# A helical minibinder against an archaeal TusA family sulfurtransferase

The surface this binder covered, on an archaeal sulfurtransferase of the TusA family, was built mostly from loops and the adjoining ends of strands. One loop displayed an isoleucine and two phenylalanines, while aspartates and glutamates lay on the neighbouring strands and loops.

Target sequence: MAVLSHSTLTCPECAHAENLELPTETCLFFHECAGCSTLLRAAKGDCCVFCTYGDVACPSIQEQNDCCAEVVDEAPVKRLDLIGFFCPIPVHETRKAMAEMSAGEVIEVIGDDPETLRDMPALCDRIGAQLLNVTEDAGEYTFRIRK

Starting binder, 78 residues: GLRMLRMMLRMFKEMVERGRLSAEEFKALIRMFSKGFIRMMRMMKRAGLEEDVREGRRMFMEFEEYIRREYWRRFPPQ

Co-folded model of the target and the binder:
Amino acid sequence: MAVLSHSTLTCPECAHAENLELPTETCLFFHECAGCSTLLRAAKGDCCVFCTYGDVACPSIQEQNDCCAEVVDEAPVKRLDLIGFFCPIPVHETRKAMAEMSAGEVIEVIGDDPETLRDMPALCDRIGAQLLNVTEDAGEYTFRIRK
Amino acid sequence: GLRMLRMMLRMFKEMVERGRLSAEEFKALIRMFSKGFIRMMRMMKRAGLEEDVREGRRMFMEFEEYIRREYWRRFPPQ
Repeated sequence: MAVLSHSTLTCPECAHAENLELPTETCLFFHECAGCSTLLRAAKGDCCVFCTYGDVACPSIQEQNDCCAEVVDEAPVKRLDLIGFFCPIPVHETRKAMAEMSAGEVIEVIGDDPETLRDMPALCDRIGAQLLNVTEDAGEYTFRIRK
Repeated sequence: GLRMLRMMLRMFKEMVERGRLSAEEFKALIRMFSKGFIRMMRMMKRAGLEEDVREGRRMFMEFEEYIRREYWRRFPPQ
């Protein structure tokens, strides 16, 4: 069966529906609702917002694989440690570091400011970068971004 | 444990309130304590102390709110 490429997310707070293209290489743990700006997070046990709020599951689940694309195994060429920095510094430092990278290269950005959960996807959209993965462990967020 | 995190938070606040820190010194202090906090929470998580990890994360959020407020109060944007 062909993998469906789009899913309609329905916001639990305002019922706004967005038809979004499903990522093929990443798991999207967070999504900002276009209707009310609520930051949606995948429910416990789900690895992406589409599995929680969408009418079509993420591509990994459609292909009967594990939830979450932990198999994104491209080694980063750069690792940026931003622990202790807060808005607007993390986005600025990430953009600056990425300006020095070649297309297709991956950066790993580590930080602890919750605002980065909104700011990093927004940066990626603005500069045309691909957000590969977002994980959280004990208050530390790790972003993997492909230029 | 949690006792160590509470002590770290108290020490941080005392250093901030006692000293006249430059912006660079304040940022360096923030980074040092943030890394220590995260390391301690990971140790508790590895030890299976999930209730303590939840409380530690709440304490870390309070720490982040404190540093954001105090940093901008002392070094407002130009």

Nothing here was measured, and all structures and outcomes came from computational prediction.

The starting binder met the target with two helices. Helix 2 ran from the target's D81–F85 segment to its D137–E140 turn, and helix 3 passed over target E136, D112, D113 and F86. Each variant was made from and compared with the current lead, the best design up to that point.

## 1. R31Q/I38V

On helix 2, R31 formed a salt bridge with target D81, hydrogen-bonded to the backbone of D81 and I83, and lay against F85. The binder's I38 rested on target I83 and E140. The R31Q/I38V variant's affinity was estimated to be far lower than that of the starting design. It could not be placed reliably on the target. Lost charge and reduced packing were both plausible causes, and this pair could not separate them.

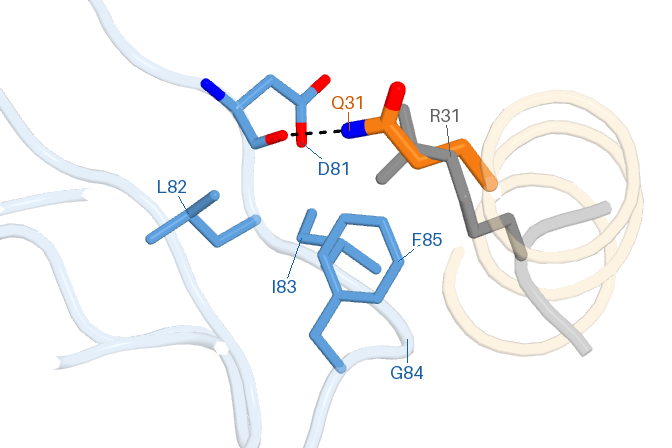
R31Q beside target D81 through F85, with the old side chain gray, the new one orange and target residues blue. Dashes in these pictures mark polar contacts in a single prediction; the text follows the consensus of the predictions, so the two can differ.

## 2. M41R

M41, further along helix 2, leaned on target A138. M41R was predicted to be neutral for binding and was not kept. The arginine still touched A138 and added a hydrogen bond to its backbone, but binder R57 lost its salt bridge to target E136. The gain and the loss may have cancelled.

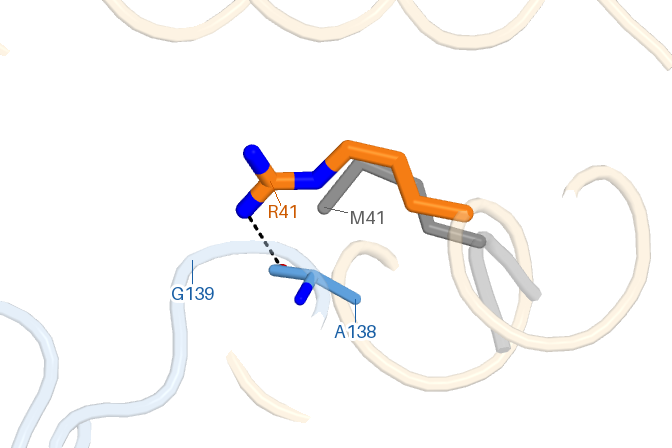
M41R next to target A138 and G139.

## 3. R31G

This mutation removed the side chain that reached target D81, I83 and F85. With R31G introduced, binding was expected to weaken greatly. No dependable binding mode emerged. Losing the arginine was thus damaging by itself, probably because its guanidinium group could pair with a carboxylate and donate hydrogen bonds to the backbone at once. Glycine may also have loosened the helix.

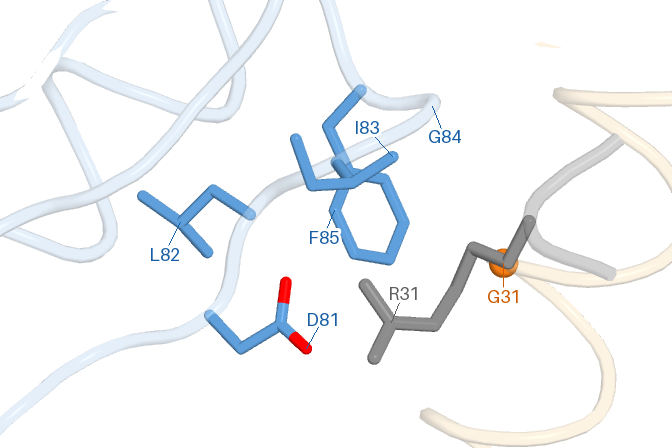
R31G with the target segment from D81 to F85.

## 4. K35G

One turn beyond R31, the binder's K35 also paired with target D81 and lay along I83. With K35G made, the binder was predicted to bind much worse. Its position on the target became uncertain. Lysine offers a charged tip on a nonpolar stem, which presumably suited an aspartate beside an isoleucine, whereas glycine offers neither and is a poor helix former.

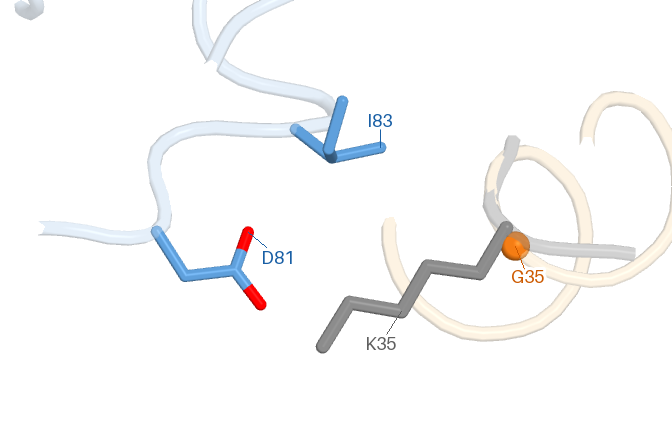
K35G laid onto the earlier design's pose, with target D81 and I83.

## 5. R57I/Y71L

These residues sat far apart on helix 3, where R57 bridged to target E136 and Y71 lay against target F86. The pair R57I/Y71L tended to worsen binding in the prediction. The modelled complex was too uncertain to show new contacts. Isoleucine cannot form a salt bridge and leucine lacks an aromatic face, so either change could have been responsible.

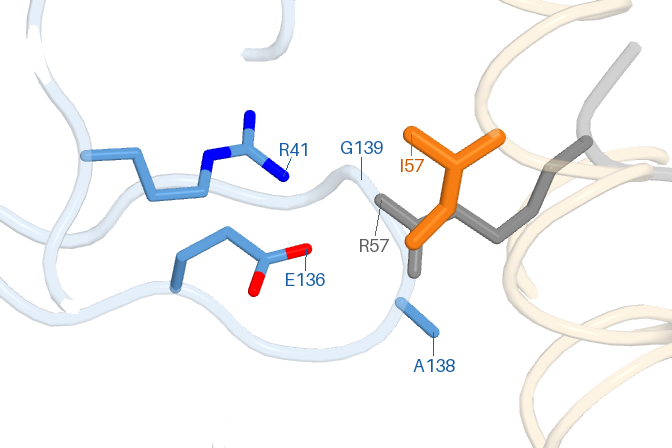
R57I among the target's R41, E136, A138 and G139.

## 6. K45S

K45, toward the end of helix 2, formed a salt bridge with target D137. According to the prediction, the K45S variant bound far worse than the current lead. It had no well-defined placement. Serine is short and uncharged, and probably could not replace the lysine's attraction to this acidic turn.

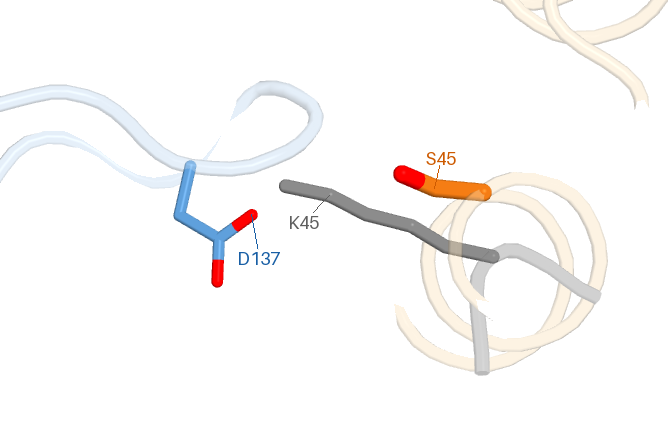
K45S near target D137.

## 7. R42L

The binder's R42 paired with both D137 and E140 on that same target turn. The R42L variant's estimated affinity fell far below the current lead's. No trustworthy complex was obtained. Leucine would have put a nonpolar group against these carboxylates, likely hindering their hydration while offering no countercharge.

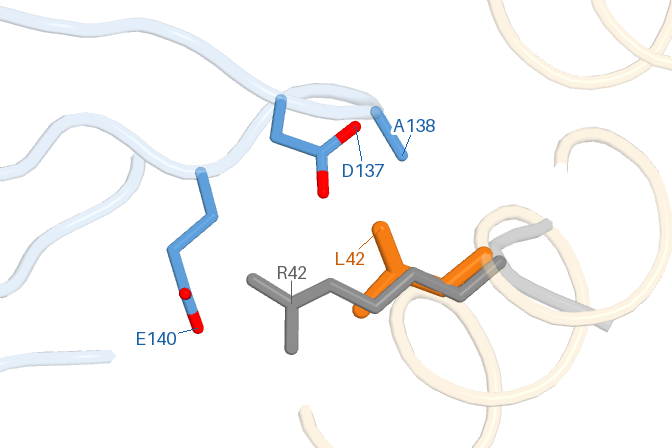
R42L superposed on the earlier design's pose, with target D137, A138 and E140.

## 8. S34E

S34, on helix 2, only grazed target I83, G84 and D112. S34E was computed to be strongly unfavorable for binding, so the starting design remained the lead. The variant's contacts could not be assigned with confidence. A glutamate may have been too large for the space, and it would have brought negative charge close to target D112.

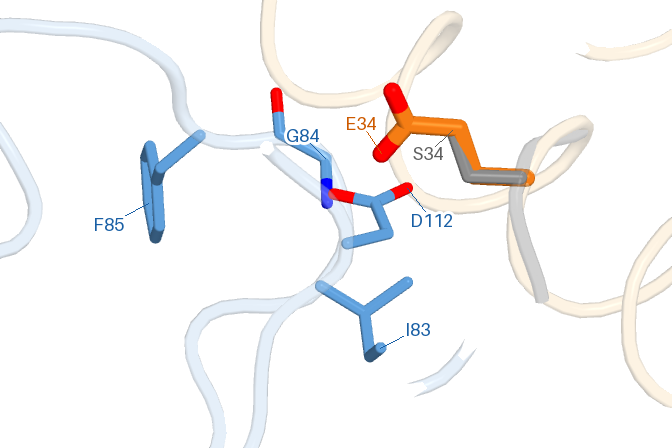
S34E laid onto the earlier design's pose, with target I83, G84, F85 and D112.

## 9. E64R

E64, in the middle of helix 3, held its carboxylate near that of target D112. With E64R introduced, binding was predicted to improve greatly, and this variant became the current lead. The arginine formed a salt bridge with target D112, packed against D112 and D113, and hydrogen-bonded to the backbone of F85. Elsewhere, binder R46 gained a salt bridge to target E21. The likeliest explanation was that reversing the charge turned a repulsion into an attraction, while the longer side chain also reached the neighbouring loop.

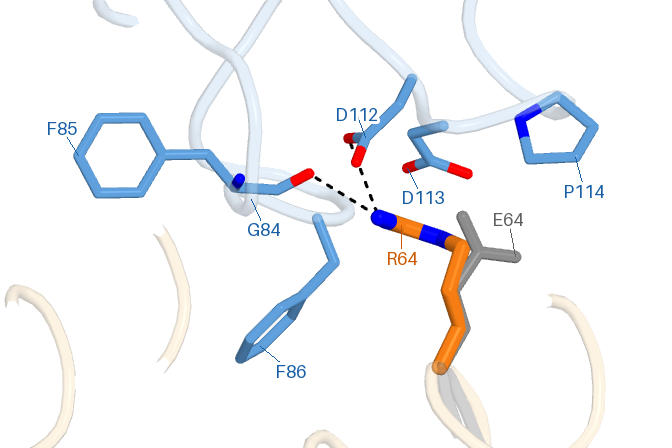
E64R, with the old binder laid onto the new pose, between target G84–F86 and D112–P114.

## 10. I38V

In the new lead, I38 nestled against target I83, D112 and E140. With I38V made, the binder was expected to bind worse, and isoleucine stayed. Valine kept only the E140 contact. Binder R42 also lost a hydrogen bond to the backbone of target D137, although binder R68 gained a salt bridge to target E115. Isoleucine's extra methyl group apparently helped fill the space between the target's loops.

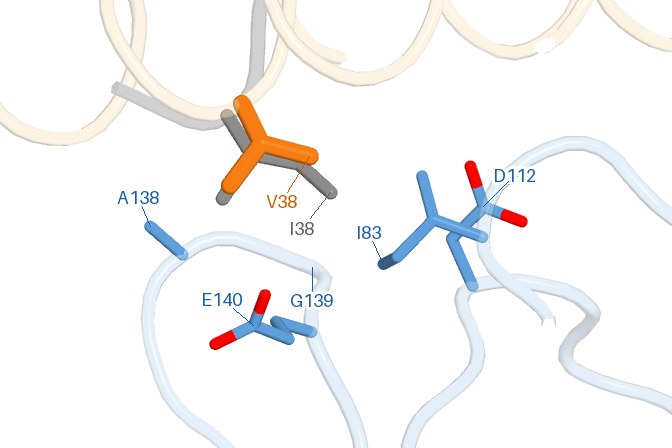
I38V surrounded by target I83, D112 and A138–E140.

## 11. I67A

I67, on helix 3, made only glancing contact with target G84 and F86. I67A tended to improve modelled binding, and it joined E64R in the current lead. The alanine itself scarcely reached F86, and the changes lay on helix 2. Binder I30 now met target F86, R31 met G84, and S34 hydrogen-bonded to D112, while binder K27 left target F85. Trimming a bulky side chain may have let the helices settle more snugly around this loop.

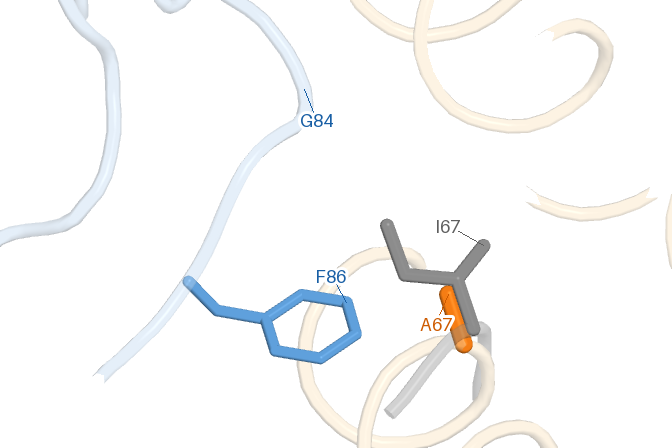
I67A beside target G84 and F86.

## 12. R68Q

The binder's R68 had paired with target D113 at the start, but in the current lead it lay against F86. According to the prediction, the R68Q variant bound about as well as the lead, which stayed unchanged. Glutamine rested on F86 too, suggesting that this contact depended more on the side chain's stem than on its charge.

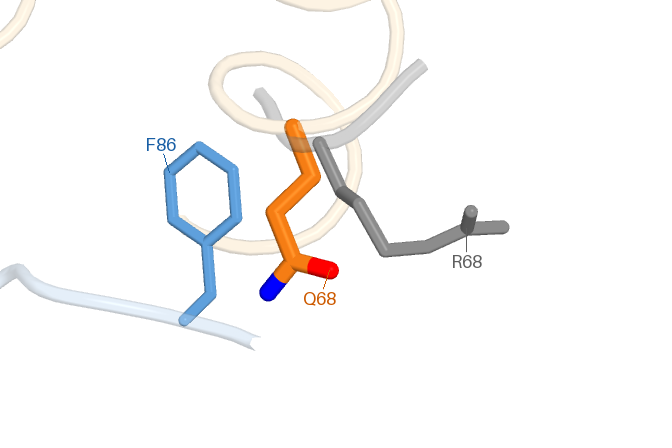
R68Q against target F86.

## 13. R42T

On helix 2, R42 still bridged target D137 and E140. The R42T variant's affinity was estimated to be lower than that of the current lead. Threonine lost these salt bridges and merely brushed target A138, although binder K27 regained its contact with target F85. Since both a nonpolar and a small polar replacement had fared poorly, the position seemed to need reach and positive charge.

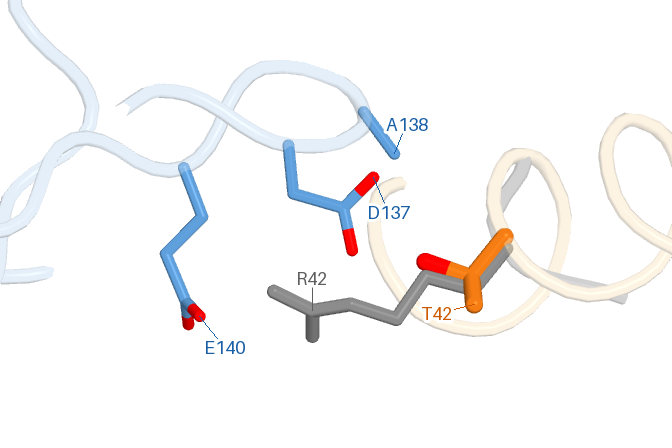
R42T facing target D137, A138 and E140.

## 14. W72Y

W72, late in helix 3, covered target F86 and P88. W72Y was computed to be roughly neutral for binding and was not carried forward. Tyrosine only skimmed target F86 and C87, and binder Y71 lost its contact with F86 while R64 gained one. Packing at this edge could apparently rearrange at little cost.

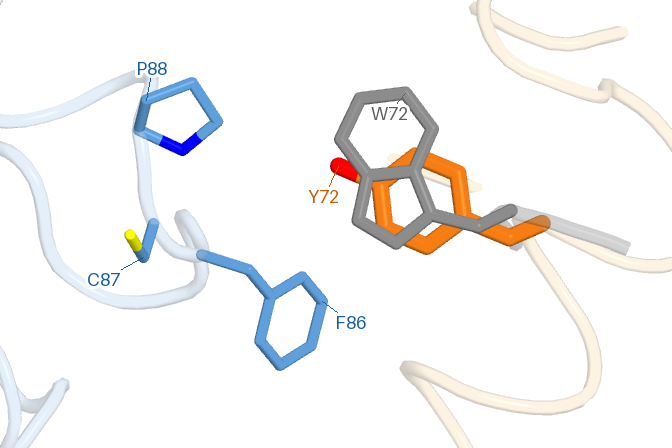
W72Y near target F86, C87 and P88.

## 15. R31V/K45R

Binder R31 held target D81 and I83 through polar contacts and lay on G84 and F85, while binder K45 paired with target D137. With R31V/K45R introduced, binding was predicted to weaken. Valine made only marginal contact with I83 and G84, whereas the new R45 preserved the D137 salt bridge. Binder M61 also picked up target P114. The loss of R31 was the likelier cause, consistent with R31G, though K45R was not tested alone.

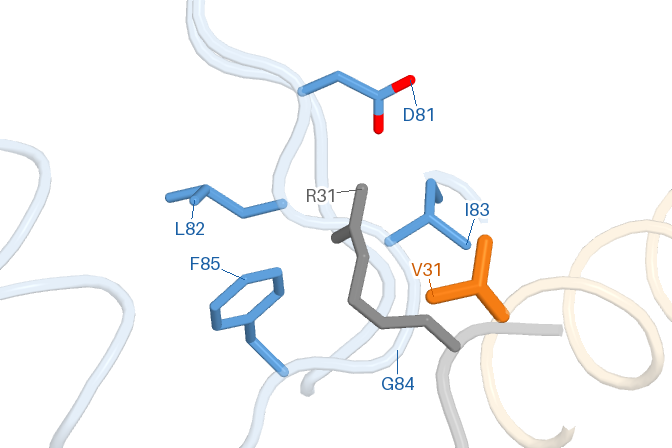
R31V alongside target D81 through F85.

## 16. I38N/R57M

The binder's I38 sat against target I83 and E140, and its R57 paired with target E136. With I38N/R57M made, the binder was expected to bind far worse. Asparagine touched and hydrogen-bonded to E140 but gave up I83, and methionine traded the salt bridge for contact with target G139. Binder S34 also lost its hydrogen bond to target D112. The new contacts probably could not repay the lost packing and charge pairing, but each mutation's share was unresolved.

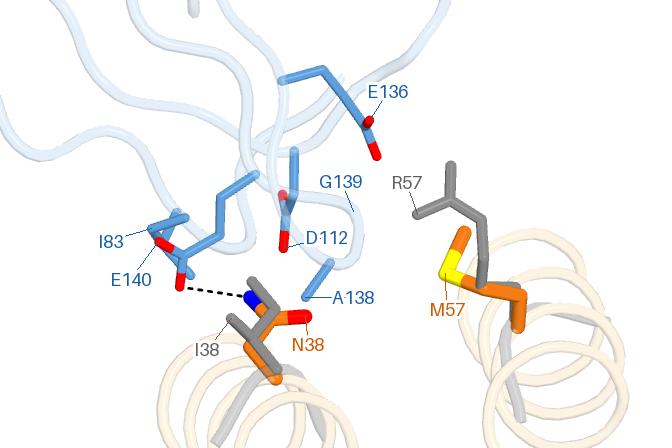
I38N and R57M with target I83, D112, E136 and A138–E140.

## 17. M41I/F60H

M41 on helix 2 touched target A138, and F60 on helix 3 pressed its ring against target D112. The pair M41I/F60H tended to improve predicted binding, and both mutations were kept. Isoleucine retained the A138 contact, while histidine stayed against D112 and added a hydrogen bond to it. Binder I38 gained contact with target D112, and binder R42 and R57 both closed in on target A138. A polar ring plausibly suited the aspartate better than phenylalanine did, but neither mutation was tested alone, so the credit belonged to the pair.

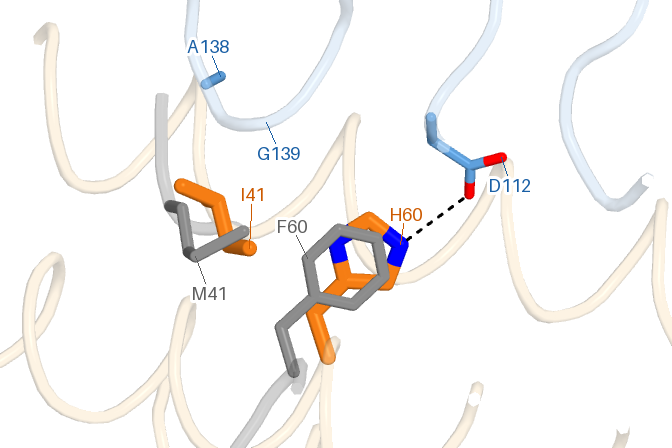
F60H and M41I beside target D112, A138 and G139.

## What this target wants from a binder

The best design overall carried M41I/F60H/E64R/I67A. It was predicted to bind far better than the start, and its interface was modelled with confidence.

Final binder sequence: GLRMLRMMLRMFKEMVERGRLSAEEFKALIRMFSKGFIRMIRMMKRAGLEEDVREGRRMHMEFREYARREYWRRFPPQ

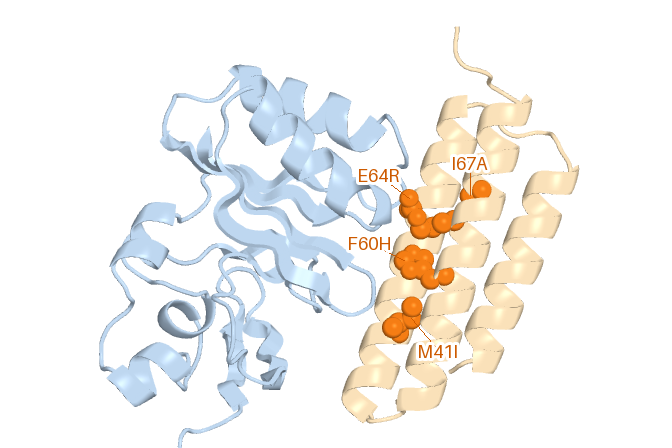
The whole final complex, with the target pale blue, the binder pale orange and the side chains that differ from the start as orange spheres.

The predictions favored long, positively charged side chains opposite the target's acids. On helix 2, this meant R31 and K35 at target D81, R42 at D137 and E140, and K45 at D137. On helix 3, R64 at target D112 and D113 gave the largest predicted gain. Binder R57 at target E136 probably helped as well, although it was only changed in pairs. Arginine seemed especially apt at binder positions 31, 42 and 64, where it also hydrogen-bonded to the target's backbone.

Between those charges, the predictions favored isoleucine at binder position 38 against target I83, a small serine at 34 and alanine at 67. Histidine at 60, facing target D112, was favored together with isoleucine at 41. Binder positions 68 and 72, around target F86, tolerated the substitutions tried, as did position 41.

The changes to avoid, by these predictions, were placing acidic side chains near target D112, replacing the basic anchors of helix 2 with uncharged residues, shortening the isoleucine at binder position 38, and restoring the bulky isoleucine at 67.